Reading a nanobody interface on a homeobox domain, swap by swap

The target is a homeobox domain-containing protein from Fungi incertae sedis, with this sequence: RPKRKRITPDQLHILTELFQQTDTPNHDLREKIAKKLNMTNREVQVWFQNRRAKVNRLRLQQQQQQQ
The starting binder is a nanobody, numbered here sequentially along its chain: QVQLAESGGGLVQPGGSLRLSCSASGGDFRKFLMGWYRQAPGKQRELVASIYSKTRVVTNYADSVKGRFTISRDNVEKRVYLEMNNLKPEDTAVYYCNALLGEDEYWGQGTQVTVSS

In silico complex, binder last:
């Protein structure tokens, strides 16, 4: 439950669009994203990690349907 | 091949206003996360404001400029603006237009803003 570090709807919108452009930003890119979104590098890192995990779960589910 | 060009800087008295403009060429402008940064002498470059507007407009501001500065963009003319009101001497800096697309970051050449009586 993300109570203390809640991503705002505006931040979520931008992060989702950025994920479509790159899914594994390095430290420098995360810093650039964090500054523009008024987030910390760590918050950006965690968001991308969680988003990748979600996408991987959906991909595996799709592969199981094809088998 | 993305190019950014700033204009609108100058000398202004405290309490005055300026409007900066940034023109962009190349790439799909709607996908850019645009921003304005500034760098005062002897200081590190800092974010002033950012804007993303693909399907809806999302803006963010540094605390030091909230309520005084407004970022906006025109996706048709491929321009980003920074309206600066109630300017203070501490706003004196070179202001840079910035664009982030994927892993690529682009900078303009900068425009000087000087706030002095």
């Amino acid at each position: 439950r993300p109570k203390r570090k809640r991503i705002t709807p505006d931040q979520l919108h931008i992060l989702t669009e950025l994920f479509q452009q790159t899914d594994t930003p390095n430290h420098d890119l995360r810093e650039k994203i964090a500054k523009k979104l008024n987030m910390t590098n760590r918050e950006v890192q965690v968001w991308f990690q969680n988003r990748r995990a979600k996408v991987n779960r959906l991909r595996l589910q799709q592969q199981q349907q094809q088998q | 091949q993305v190019q950014l060009a700033e204009s609108g800087g100058g000398l202004v008295q405290p309490g005055g206003s300026l409007r900066l403009s940034c023109s962009a060429s190349g790439g799909d402008f709607r996908k850019f996360l645009m921003g304005w940064y500034r760098q005062a002498p002897g200081k590190q470059r800092e974010l002033v404001a950012s804007i993303y507007s693909k399907t809806r407009v999302v803006t963010n501001y540094a605390d030091s400029v909230k309520g005084r500065f407004t970022i906006s963009r025109d996706n048709v003319e491929k321009r980003v603006y920074l309206e600066m009101n109630n300017l203070k001497p501490e706003d004196t800096a070179v202001y840079y237009c910035n664009a982030l697309l994927g892993e690529d970051e682009y900078w303009g050449q900068g425009t000087q803003v000087t706030v002095s009586s």
Every structure and every outcome below came from computer prediction, and none has been tested by a binding measurement.

The first variant was L33E+R56M. L33 sits in the binder's first loop, CDR1, and R56 in its second, CDR2. The starting complex was not predicted reliably enough to say what either residue touched. The variant was inferior by the score, so the start remained the best design so far. Its own complex was just as uncertain, so the contacts give no reason for the drop.

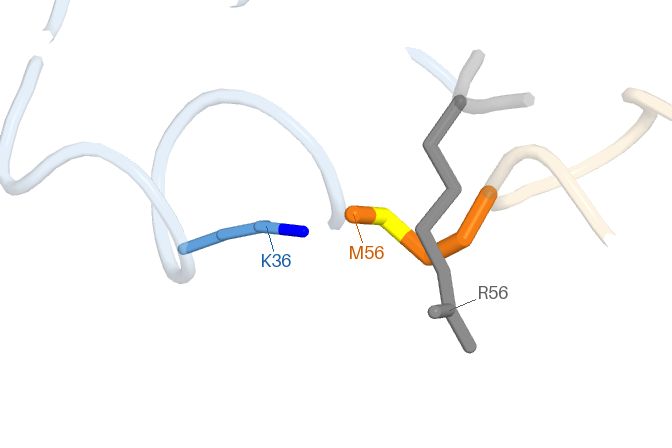
Close-up of R56M, with the old binder laid onto the new pose: the old side chain is gray, the new one orange and the target's K36 blue. Only one of the repeated predictions is pictured each time, with dashes for its possible hydrogen bonds; the description keeps to bonds found in a majority of the models.

The second variant, L33F+N98E, returned to position 33 and added a swap in the third loop, CDR3. Again, neither old residue had a contact that could be trusted. Predicted binding was greatly improved, and both swaps were carried forward. F33 now lay against the target's I14, L18, K36 and L37, and its backbone hydrogen-bonded to K36. E98 formed a salt bridge with the same lysine. A likely reason is that an aromatic ring suits the greasy patch while an acid suits the lysine, but the two swaps came together and their shares cannot be separated.

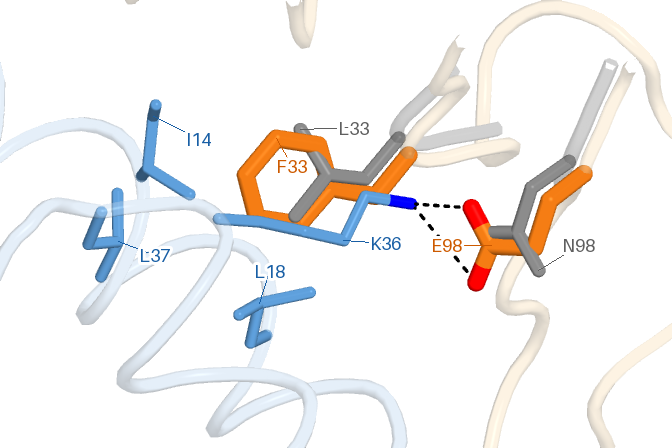
Close-up of L33F and N98E, with the target's I14, L18, K36 and L37.

Next came S50V+L100G. In the best design so far, the side chain of S50, in CDR2, hydrogen-bonded to the backbone of the target's K36, and L100, in CDR3, was in contact with L29, K32 and K36. The double swap was predicted to be very harmful and was dropped. V50 still touched K36 but had lost the hydrogen bond, and G100 was left with only a marginal contact to K36. Valine has no polar group to replace serine's, and glycine has no side chain to replace leucine's; either loss, or both, may have mattered.

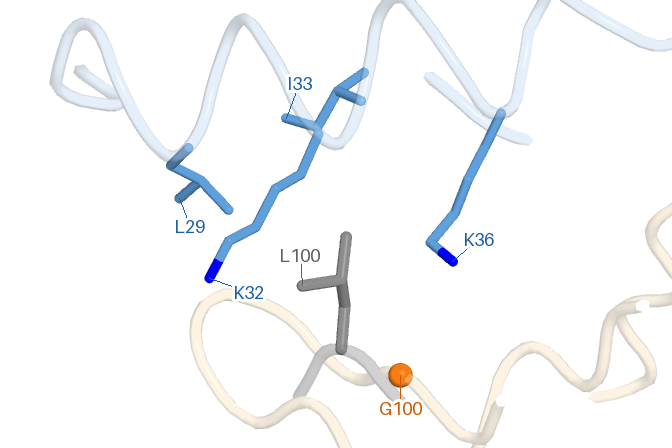
Close-up of L100G, with the target's L29, K32, I33 and K36.

E98Q+E105A changed two acids in CDR3. E98 was paired with the target's K36 and E105 with its K32, each through a salt bridge. By the model, this variant was far less likely to bind, and it was set aside. Neither new residue had a dependable contact. Both swaps removed a negative charge facing a lysine, which probably explains the fall, although the pair does not show which acid mattered more.

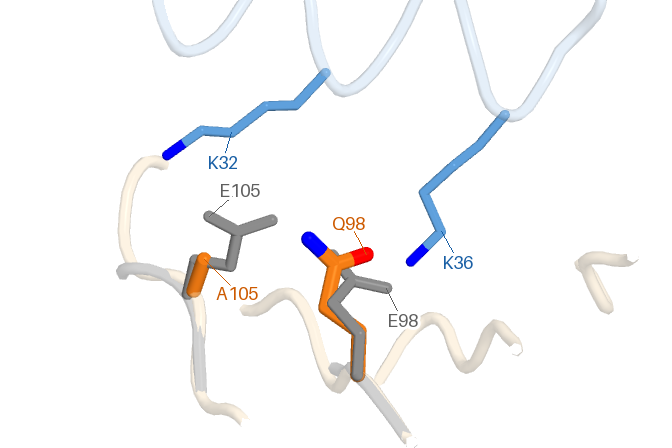
Close-up of E98Q and E105A, with the variant laid onto the earlier design's pose and the target's K32 and K36 shown.

G35E was a single swap in CDR1. G35 had only a slight contact with the target's K36. Computed binding went down sharply, and glycine was kept. The position of E35 could not be predicted with confidence. An acid near a lysine might sound attractive, so the likelier problem is size: there may be no room for a side chain here.

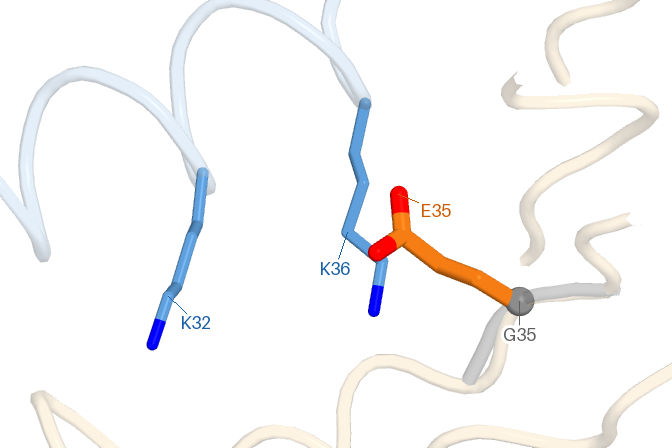
Close-up of G35E, with the variant laid onto the earlier design's pose and the target's K32 and K36 shown.

G35W+Y52G put a large ring at position 35 and took one away from position 52, in CDR2. Y52 had been resting on the target's I14 and E17. The variant was inferior by a wide margin, by the score, and went no further. No reliable contacts remained at either position. Crowding at 35 and the lost ring at 52 are both plausible causes, and this pair cannot tell them apart.

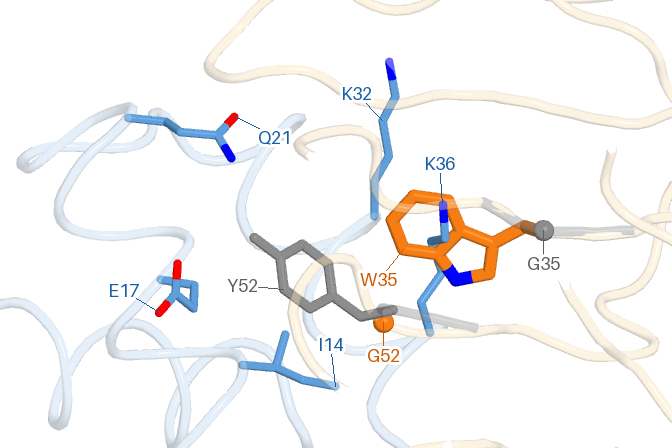
Close-up of G35W and Y52G, with the variant laid onto the earlier design's pose and the target's I14, E17, Q21, K32 and K36 shown.

F33M+L100T altered two greasy contacts at once. F33 covered the target's I14, L18, K36 and L37, while L100 covered L29, K32 and K36. Predicted binding was greatly reduced, and both original residues stayed. The model could no longer place either new side chain with confidence. Methionine is greasy but lacks a ring, and threonine is smaller and more polar than leucine, so a poorer greasy fit is a fair guess for the pair.

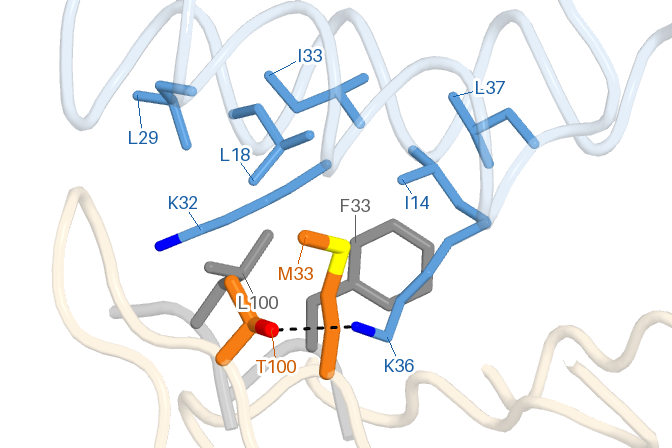
Close-up of F33M and L100T, with the target's I14, L18, L29, K32, I33, K36 and L37.

E103K+D104N made CDR3 less acidic. E103 had a hydrogen bond to the target's T22 and also lay against L29; D104 had no lasting contact. The pair was predicted to be helpful, and both swaps joined the best design so far. Yet K103 kept only faint contacts with T22 and L29, and N104 gained none. The contacts do not explain this gain, and it cannot be assigned to one swap.

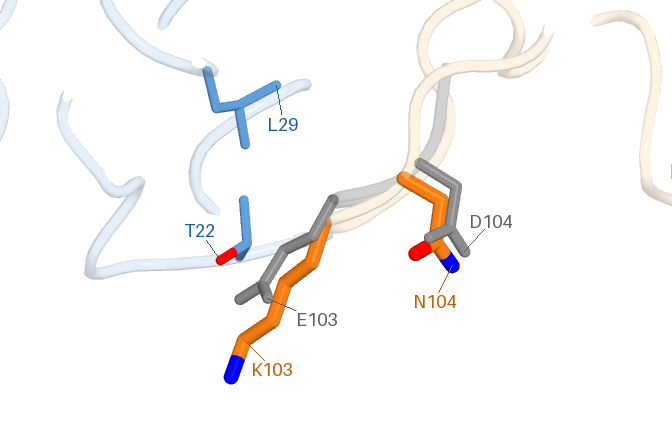
Close-up of E103K and D104N, with the target's T22 and L29.

L101I+G102A were two small changes further along the same loop. L101 only grazed the target's Q21, and the backbone of G102 hydrogen-bonded to it. By the model, the variant was much less likely to bind, and it was rejected. Both of those contacts survived, and the backbone of M34 even gained a hydrogen bond to K36. What disappeared was the backbone hydrogen bond from the binder's K31 to Q21. That seems a small loss for so large a drop, which remains mostly unexplained.

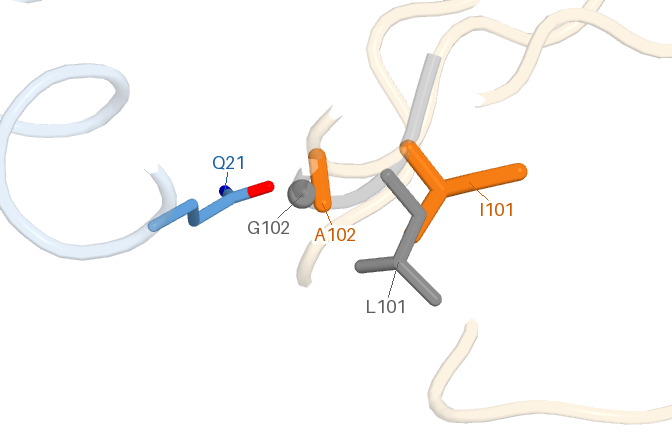
Close-up of L101I and G102A, with the target's Q21.

G35W+L100V tried tryptophan at 35 again, now beside a milder swap at 100. G35 still had its slight contact with the target's K36, and L100 reached L29, K32, I33 and K36. Computed binding went down by a large amount, and the best design so far did not change. Neither new residue was placed reliably. Valine is greasy but shorter than leucine, so lost reach at 100 may have added to crowding at 35.

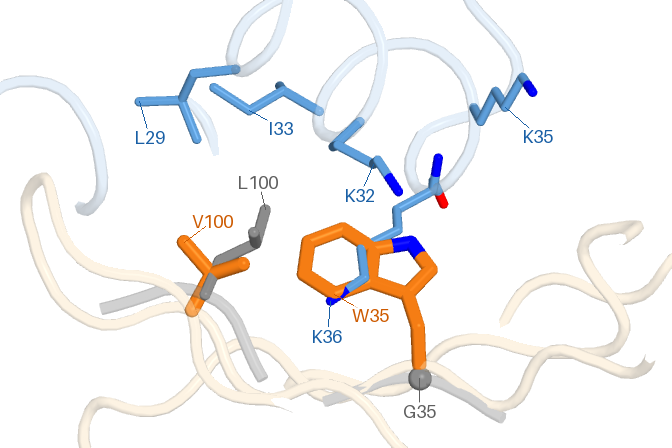
Close-up of G35W and L100V, with the variant laid onto the earlier design's pose and the target's L29, K32, I33, K35 and K36 shown.

R56N was tested alone. R56 appeared well occupied: a salt bridge with the target's D10, a side-chain hydrogen bond to the backbone of P9, and contact with H13. Even so, the swap was superior by the score, and N56 was carried forward. N56 itself had no lasting contact. Nearby in CDR2, K54 now touched E17, T55 touched H13 and V57 touched D10, while V58 lost its contacts with D10 and I14, and F33 lost its backbone hydrogen bond. The shorter side chain may have let its neighbors settle closer, but with contacts both won and lost, this is tentative.

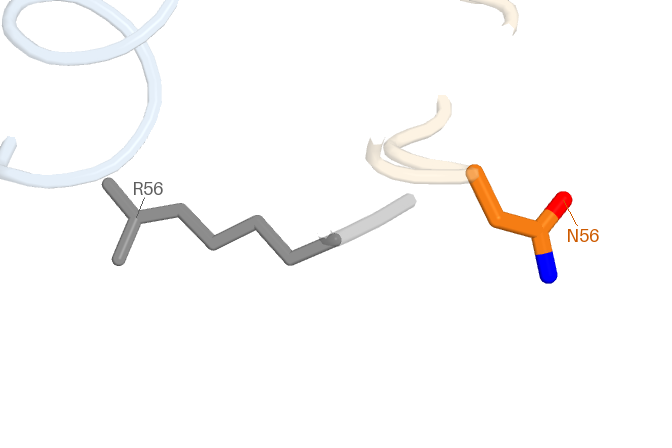
Close-up of R56N, with the old binder laid onto the new pose and no target residue close enough to be drawn.

Y52M tested position 52 on its own. Y52 lay against the target's I14 and E17. The swap was predicted to be very harmful, and tyrosine was retained. M52 still met I14 but not E17, and T55 and V57 lost their contacts with H13, D10 and I14. Methionine has no aromatic ring, and the ring's broad face is probably what was missed.

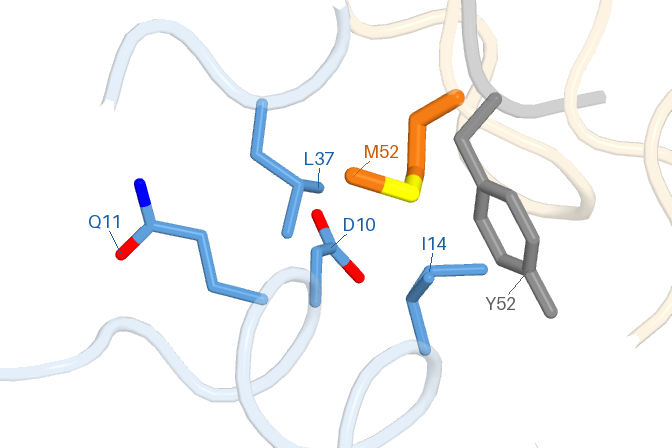
Close-up of Y52M, with the old binder laid onto the new pose and the target's D10, Q11, I14 and L37 shown.

M34E+L100D placed two acids near the target's lysines. M34, in CDR1, only brushed K36, while L100 covered L29, K32, I33 and K36. Predicted binding was much reduced, and neither swap was kept. D100 did form salt bridges with K32 and K36, but it no longer touched L29 or I33. This suggests that charge could not make up for lost greasy contact, though M34E may also have done harm.

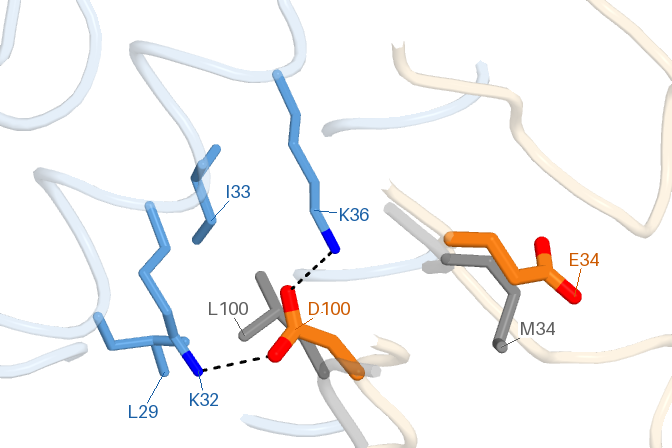
Close-up of M34E and L100D, with the target's L29, K32, I33 and K36.

G35H+T55I combined another side chain at 35 with a greasier residue in CDR2. T55 lay against the target's H13. This variant was far inferior by the score and was discarded. Neither new residue had a contact that could be trusted. Histidine at 35 probably met the same lack of space as the larger residues tried there; what T55I contributed is unknown.

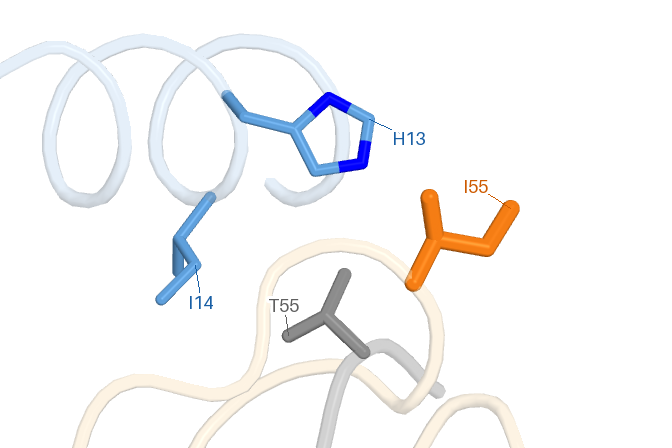
Close-up of T55I, with the variant laid onto the earlier design's pose and the target's H13 and I14 shown.

K103F exchanged the lysine introduced earlier for an aromatic ring. K103 had only faint contacts with the target's T22 and L29. By the model, the variant was less likely to bind, so lysine stayed. F103 actually lay more firmly against T22, and F33 regained its backbone hydrogen bond to K36, while T55 lost its contact with H13. The contacts, on balance, do not account for the result.

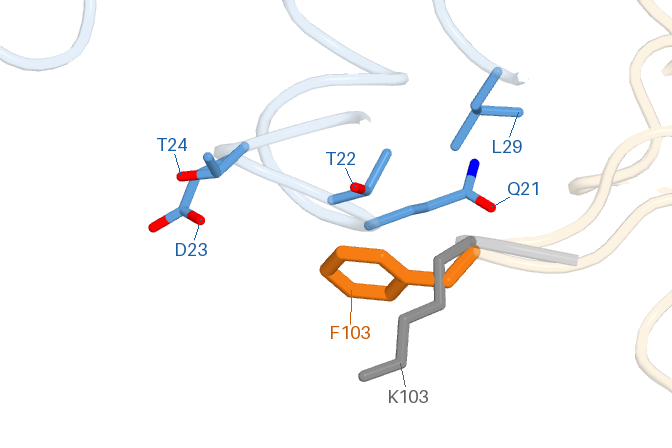
Close-up of K103F, with the target's Q21, T22, D23, T24 and L29.

K31L changed a CDR1 residue whose backbone hydrogen-bonded to the target's Q21. Computed binding went down, and K31 was kept. The hydrogen bond to Q21 remained, as expected for one made by the backbone, and M34 gained one to K36. Nothing in the contacts explains why leucine did worse.

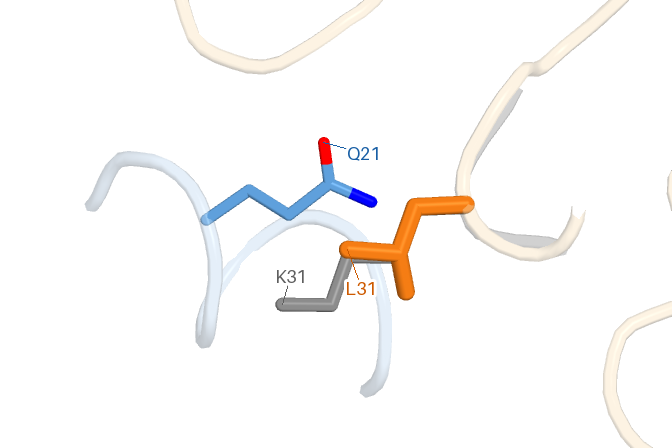
Close-up of K31L, with the target's Q21.

The best design overall was therefore the R56N variant, which carries L33F, N98E, E103K, D104N and R56N and is predicted to bind far better than the start: QVQLAESGGGLVQPGGSLRLSCSASGGDFRKFFMGWYRQAPGKQRELVASIYSKTNVVTNYADSVKGRFTISRDNVEKRVYLEMNNLKPEDTAVYYCEALLGKNEYWGQGTQVTVSS

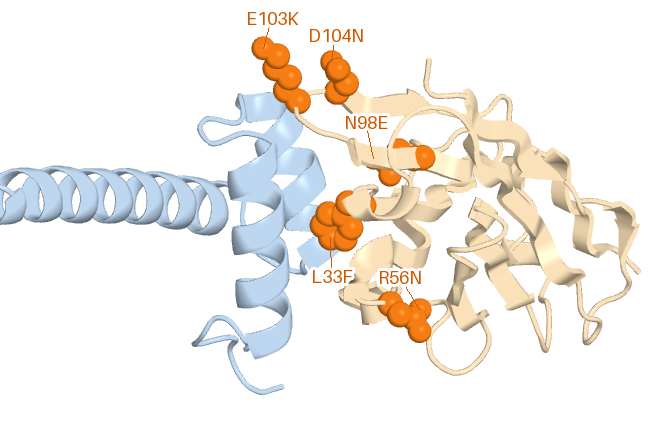
The whole final complex, with the target in pale blue, the binder in pale orange and the side chains that differ from the start as orange spheres.

What the predictions favor for this target is a greasy center ringed by well-placed charges. The target offers I14, L18, L29, I33 and L37, with K32 and K36 among them. Position 33 favors an aromatic ring: phenylalanine came in with the largest gain, while glutamate and methionine each appeared in losing pairs. Position 52 also favors a ring, and here the evidence is cleaner, because Y52M failed alone. Position 100 favors leucine: glycine, threonine, valine and aspartate all fell far short, though always alongside a second swap.

Acids at 98 and 105 suit K36 and K32, and removing both together was costly. A small polar residue at 50 can hydrogen-bond to the backbone of K36, but its only test was shared with L100G. Position 35 should stay glycine: glutamate failed there alone, and tryptophan and histidine failed in pairs.

The predictions also advise against judging a swap by its contacts alone. Asparagine at 56 beat an arginine that had a salt bridge, and lysine at 103 beat a phenylalanine that had more contact. Avoid side chains at 35, the loss of the rings at 33 and 52, and charge in place of grease at 100.